The target is the mannose-1-phosphate guanyltransferase C-terminal domain-containing protein from Pentapetalae.

Target sequence: MVLPGFWMDIVDESAKIGEGCLIGPHVAIGSGCIVESGVRLSRCTLMRGVHVKKHACISTSIIGWHSTVGQWARVENMTILGKDVHVRDEIYSNGGVVLPHKEIKSNILNSEIVM

Starting nanobody, numbered sequentially along the chain: QVQLVESGGGLVQAGDSLRLSCAASGRTFGIARMAWFRQAPGKEREFVAAIFWEGGDTYYADSVRGRFTISKDNAKNTVNLRMNSLKSEDTAIYYCAAILVTPFYLDDDGELTIYWGQGTQVTVSS

Backbone model:
């Protein structure tokens, strides 16, 4: 159960966290997540099975179950990714809301609902 | 399972102000974001403003930045859009949207759902 109004710092013991990551404050990482080396996470929630590739930066966002965030991607400013969403390398998402089962191939520069 | 009801639309003159409201009811647990969109005749629906339920962070389309203000009342599950300095190009049907993540648990598979209101007409005459 997620407490109304707040994110908590919770990292599931099964999550695999690479070297050189900066995690926190206010980060939740669900079971089976893979956070590769050099990743920066703050004020975000990674649901079960999320894979964050090297050097990605995620802030103030929710990453849905089994989604992937590419290398050097920046996901910020109230981005919400649905289940099974795949953000390509080096993509920037500024507040995007992405429905499940989508691949994000280009930047989301203005907060919008994709697809 | 969630119903959104917009209100506050009407006919106004250019330069006037108007306040829209959107009340959410039903199974509202899991609301992550609420937003306003609009659609003018013959055009695609476009983003206007959004508010993140945590912390109240806001974002605006460039065309309304500085003129429109989005706000929310968590106790009433209501989002408001105060529209100042209205222009004829603001004429549109304004839709409220709610983005829900349910269940909002880390380890359950869940889903992202978008609920839309029926819309409220705003008409700005010169």
């Amino acid at each position: 159960m997620v407490l109304p109004g707040f994110w908590m710092d919770i990292v599931d013991e099964s999550a695999k966290i690479g070297e050189g990551c900066l995690i926190g404050p206010h980060v939740a990482i669900g079971s089976g997540c893979i956070v590769e080396s050099g990743v920066r996470l703050s004020r975000c929630t990674l649901m079960r099975g999320v894979h964050v590739k090297k050097h990605a930066c995620i802030s103030t966002s929710i990453i849905g179950w089994h989604s992937t965030v590419g290398q050097w991607a920046r996901v910020e400013n109230m981005t919400i990714l649905g289940k099974d969403v795949h953000v390509r390398d080096e993509i920037y998402s500024n507040g995007g809301v992405v429905l499940p089962h989508k691949e994000i191939k280009s930047n989301i520069l203005n907060s919008e609902i994709v697809m | 399972q969630v119903q959104l009801v917009e209100s506050g639309g009407g006919l106004v003159q250019a330069g006037d102000s108007l306040r829209l409201s959107c009340a959410a009811s039903g199974r509202t647990f899991g609301i992550a974001r609420m937003a306003w969109f609009r659609q003018a005749p013959g055009k695609e629906r476009e983003f206007v403003a959004a508010i993140f339920w945590e912390g109240g962070d806001t974002y605006y389309a460039d065309s309304v930045r500085g003129r429109f203000t989005i706000s929310k009342d968590n106790a009433k599950n209501t989002v408001n859009l105060r529209m100042n300095s209205l222009k004829s190009e603001d004429t549109a049907i304004y839709y409220c949207a709610a983005i829900l993540v349910t269940p909002f648990y880390l380890d359950d598979d869940g889903e992202l759902t978008i609920y839309w209101g029926q819309g409220t007409q705003v008409t700005v005459s010169s």

Nothing here has been tested at the bench: all structures and changes in binding are computational predictions.

## Variant 1: F52W

With F52W in the nanobody's CDR2, predicted binding is stronger than in the starting design. The phenylalanine rests against target T60 and M78; the tryptophan keeps these contacts and extends to S61, I62 and I80. The larger ring probably covers more of this mostly nonpolar patch, although contacts also shift elsewhere. This variant becomes the current lead.

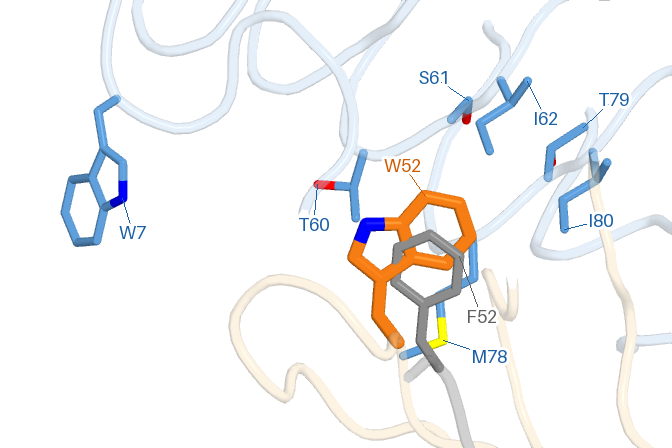
F52W beside target T60, S61, I62, M78 and I80, with the old side chain in gray, the new one in orange and target residues in blue. Each close-up shows one of several predicted models, with close polar atoms joined by dashes; the text follows the consensus of the predictions, so the two can differ.

## Variant 2: V101L

Adding V101L in CDR3 gives a design that is predicted to bind better. Valine touches target W65, whereas the longer leucine reaches target I62, a plausible hydrophobic partner. Target W65 stays engaged, gaining a hydrogen bond from the backbone of nanobody Y105 and a contact with nanobody D109. The substitution joins F52W in the current lead.

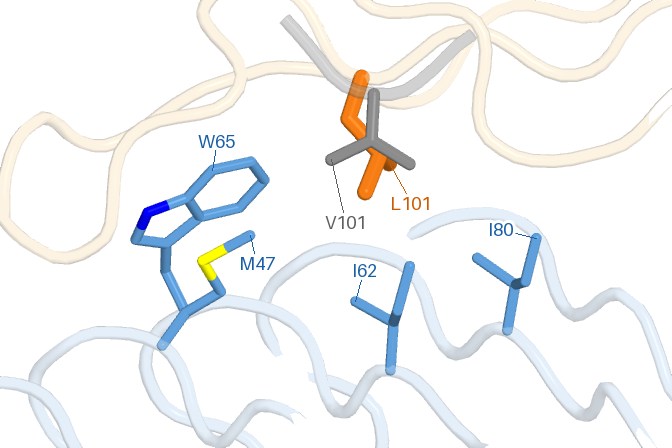
V101L with target M47, I62, W65 and I80.

## Variant 3: G110Y

G110Y, also in CDR3, makes predicted binding much weaker. Glycine only grazes target W65 and K83. Tyrosine lies against W65, but nanobody Y105 loses its backbone hydrogen bond to that residue, and nanobody D107 loses its bond to the backbone of target S31. The ring may disturb a loop that depends on glycine's small size or flexibility.

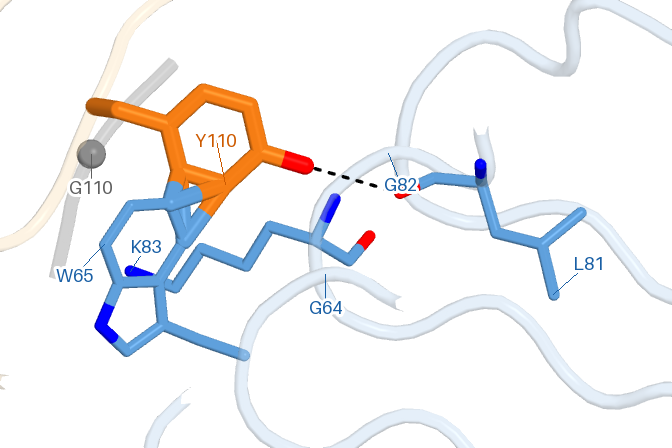
G110Y near target W65, G82 and K83.

## Variant 4: D109N

The CDR3 substitution D109N is predicted to bind worse than the current lead. Aspartate forms salt bridges with target R48 and K83, hydrogen-bonds to H66 and touches W65. Asparagine makes hydrogen bonds to R48 and H66, but the salt bridges and the W65 contact are gone. Because the side chains are so similar in shape, the negative charge is probably what matters.

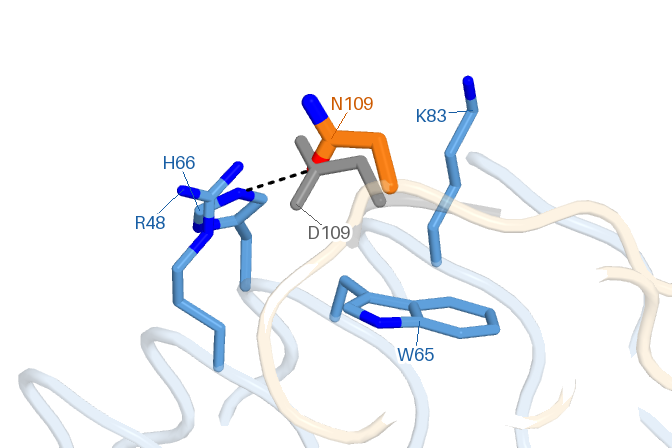
D109N among target R48, W65, H66 and K83.

## Variant 5: G110L

Predicted binding is much weaker with G110L. Replacing a glycine that makes little contact, leucine merely brushes target M47 and W65, while nanobody R33, Y59 and F104 lose contact with target I80, M78 and I62, respectively. Together with the tyrosine result, this suggests that bulk here unsettles the surrounding interface.

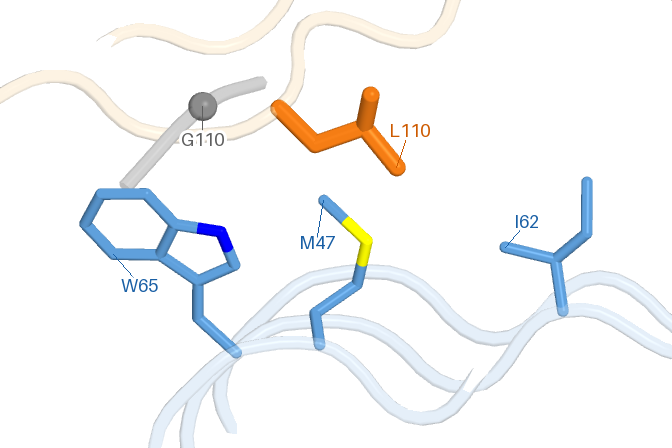
G110L near target M47, I62 and W65.

## Variant 6: L106S

L106S in CDR3 leaves predicted binding about the same, and the current lead is retained. Leucine contacts target A28 and G30, and its backbone hydrogen-bonds to R48 and W65. Of these interactions, serine preserves only the backbone bond to R48. The leucine side chain may contribute little, or gains elsewhere, such as nanobody L101 meeting target I80, may offset its loss.

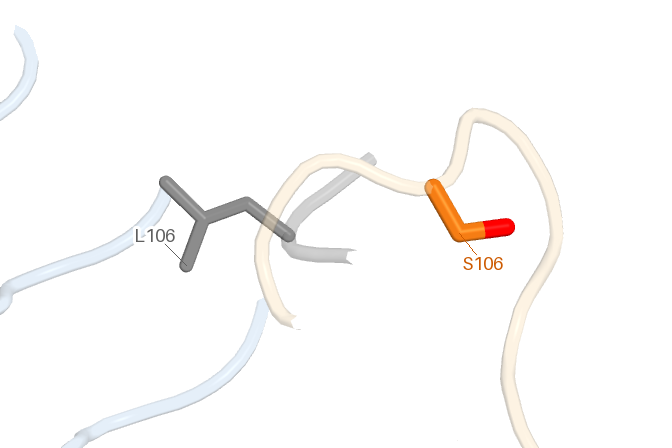
L106S with the old binder laid onto the new pose, where no target residue is close enough to be drawn.

## Variant 7: L101I

There is no appreciable change in predicted binding with L101I. Isoleucine maintains leucine's contact with target I62 and adds W65. Both isomers reach I62 where the original valine does not, so that reach may matter more than the branching pattern. The current lead keeps leucine.

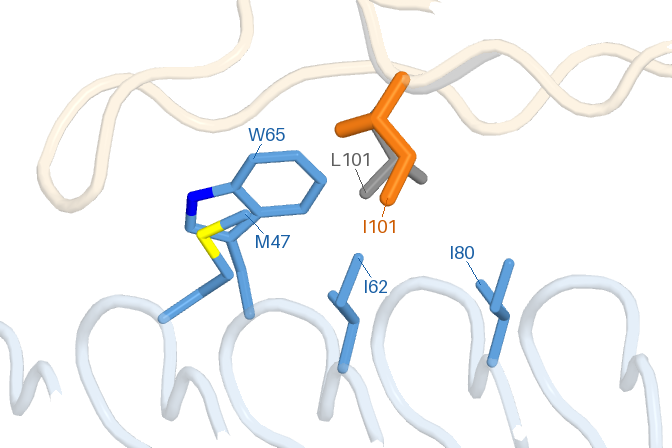
L101I with target M47, I62, W65 and I80.

## Variant 8: F104L

Substituting F104L in CDR3 weakens predicted binding. Phenylalanine sits against target M47 and I62; leucine leaves both and touches target L3 instead. Hydrophobic character alone therefore seems insufficient, and the broad aromatic ring may be needed to span the methionine and isoleucine.

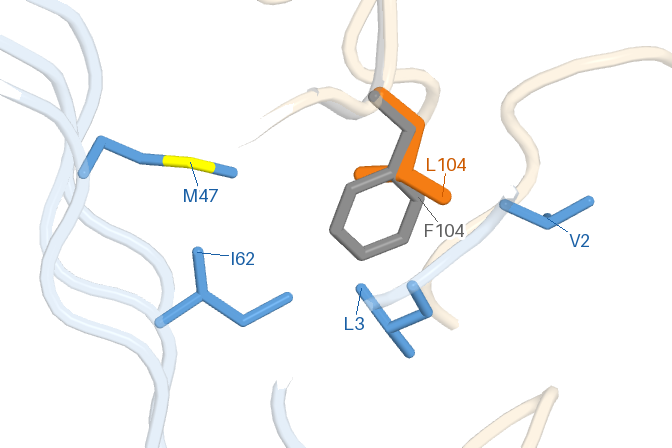
F104L beside target V2, L3, M47 and I62.

## Variant 9: L112R

The L112R variant is predicted to bind far worse. In the current lead, this CDR3 leucine nestles against target G82 and V97. With arginine, the nanobody cannot be placed reliably on the target, so its contacts cannot be interpreted. A long, charged side chain is probably a poor match for this nonpolar site.

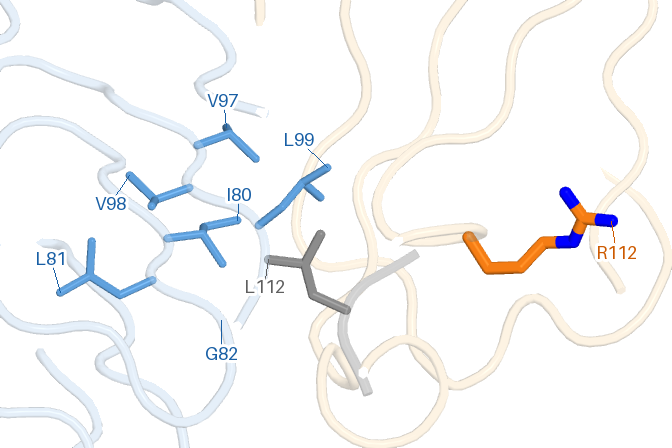
L112R laid onto the earlier design's pose, with target I80, G82, V97 and L99.

## Variant 10: D107G

With D107G in CDR3, predicted binding is weaker. Aspartate hydrogen-bonds to both the side chain and backbone of target S31, and its own backbone bonds to target R48. Glycine only skims these residues, and nanobody Y105 and L106 also lose their backbone bonds to target W65. The aspartate's role in anchoring the loop appears to outweigh any repulsion from nearby target D12.

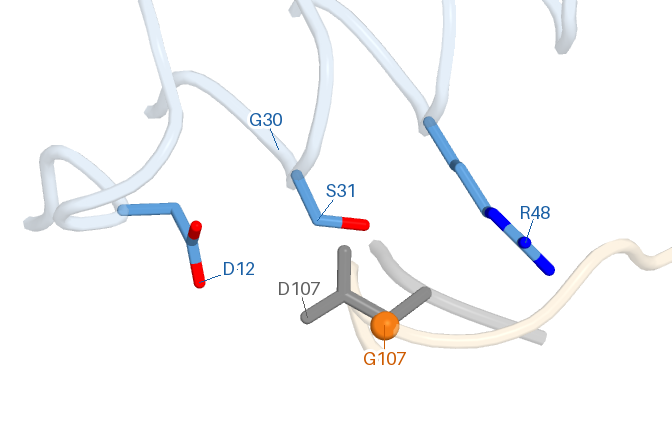
D107G near target D12, G30, S31 and R48.

## Variant 11: D109Y

D109Y yields much weaker predicted binding. Tyrosine leans on target H66 and still hydrogen-bonds to it, but gives up the salt bridges to target R48 and K83 and the contact with W65. As with asparagine, the charge is missing, and the added bulk may account for the larger penalty.

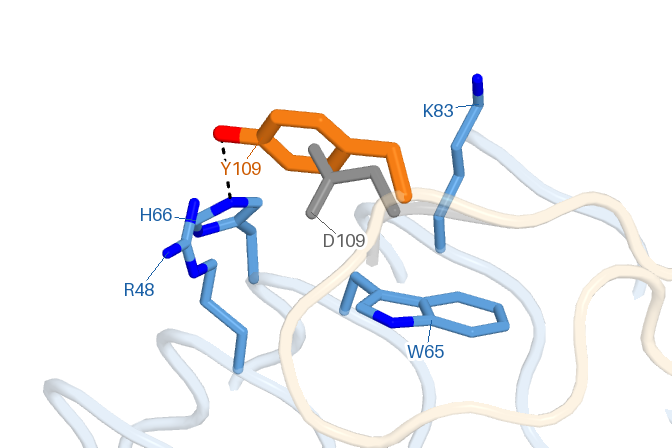
D109Y among target R48, W65, H66 and K83.

## Variant 12: D109R

Reversing the charge through D109R produces a design predicted to bind far worse. Arginine keeps none of aspartate's interactions and finds no stable partner, plausibly because target R48 and K83 repel it. Nanobody Y105, L112 and I114 also lose interactions with the target. Asparagine, tyrosine and arginine thus all point to a preference for an acidic residue.

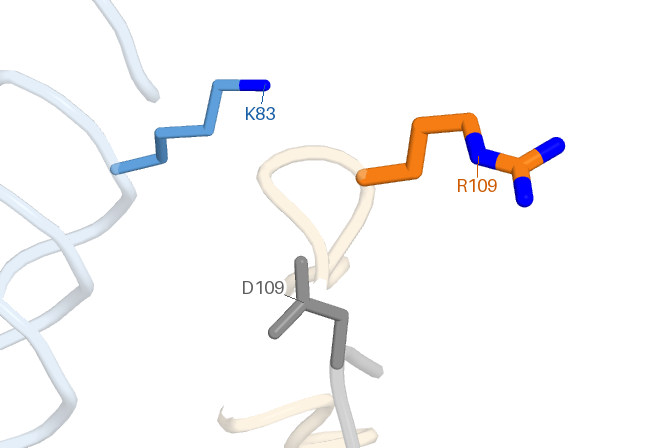
D109R with the old binder laid onto the new pose and target K83 shown.

## Variant 13: A50L

A50L in CDR2 is predicted to bind worse. Alanine is only marginally in contact with target M78, and leucine makes a fuller contact. However, nanobody R33 no longer rests against M78, and nanobody D109 loses target W65. The larger side chain may compete with R33 for space around the methionine.

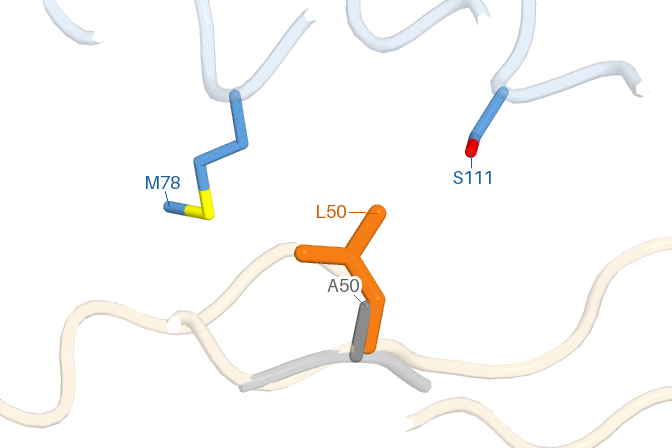
A50L beside target M78 and S111.

## Variant 14: I99L

Predicted binding is much weaker after the CDR3 substitution I99L. Both side chains contact target I80 and V97, so the local contacts do not explain the result. Farther along the loop, nanobody F104 loses target I62, and Y105 and D109 lose interactions with target W65. Isoleucine's branching close to the backbone may help hold CDR3 in shape.

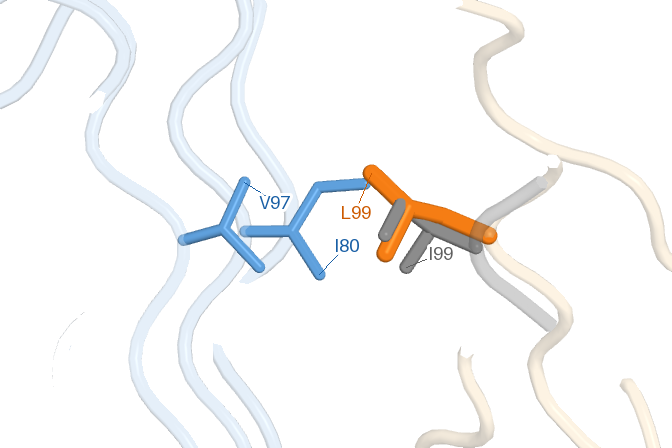
I99L with target I80 and V97.

## Variant 15: L112S

L112S is predicted to bind far worse than the current lead. Serine replaces the leucine that meets target G82 and V97, and again no trustworthy arrangement of the complex emerges. Since a small polar residue and a large charged one have the same effect, the position probably needs hydrophobic bulk.

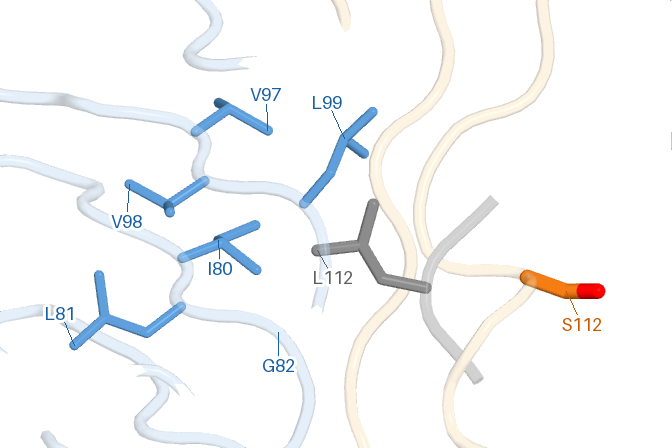
L112S near target I80, G82, V97 and L99.

## Variant 16: Y59L

With Y59L in CDR2, predicted binding is stronger. Tyrosine touches target N77 and M78, while leucine retains only M78; elsewhere, nanobody L106 gains a contact with target I29. A compact aliphatic side chain may suit the methionine better, though the contacts do not clearly explain the improvement. The substitution is carried into the current lead.

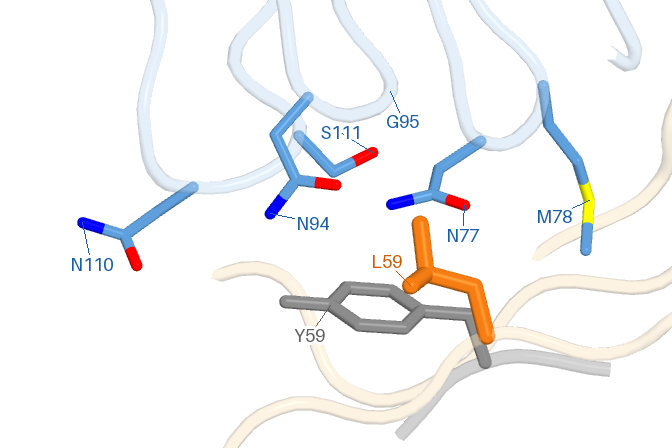
Y59L near target N77, M78, N110 and S111.

## The final design and the target's preferences

The best design combines F52W, V101L and Y59L. It is predicted to bind far better than the starting nanobody, and its interface is modelled with confidence.

Final sequence: QVQLVESGGGLVQAGDSLRLSCAASGRTFGIARMAWFRQAPGKEREFVAAIWWEGGDTLYADSVRGRFTISKDNAKNTVNLRMNSLKSEDTAIYYCAAILLTPFYLDDDGELTIYWGQGTQVTVSS

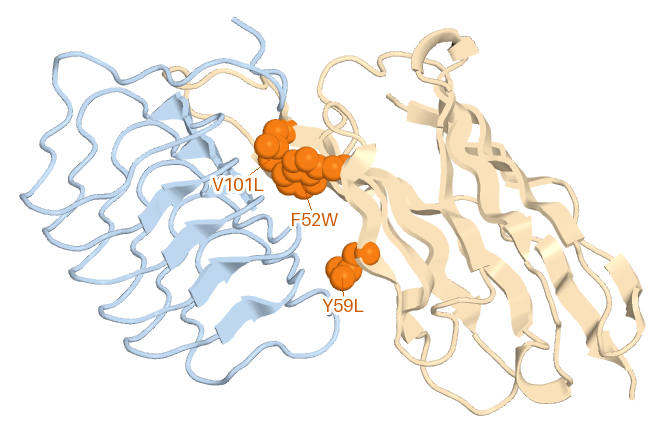
The final complex, with the target in pale blue, the nanobody in pale orange and the side chains that differ from the start as orange spheres.

The predictions favor well-fitted hydrophobic side chains over the target surface formed by M47, I62, M78, I80 and V97. In CDR2, this means tryptophan at position 52 and leucine at 59. In CDR3, it means isoleucine at 99, leucine or isoleucine at 101, phenylalanine at 104 and leucine at 112, whereas position 106 tolerates serine. Nanobody R33 hydrogen-bonds to target M78, G95 and S111 in both the starting and final designs, but its importance is untested.

On the polar side of the interface, the predictions favor aspartate at nanobody position 109, paired with target R48 and K83, and at 107, bonded to target S31. They argue against removing or reversing the charge at 109, introducing polar residues at 112, and adding bulk at G110 or A50. Even conservative changes call for care at 99 and 104, where leucine is predicted to bind worse than the original residue.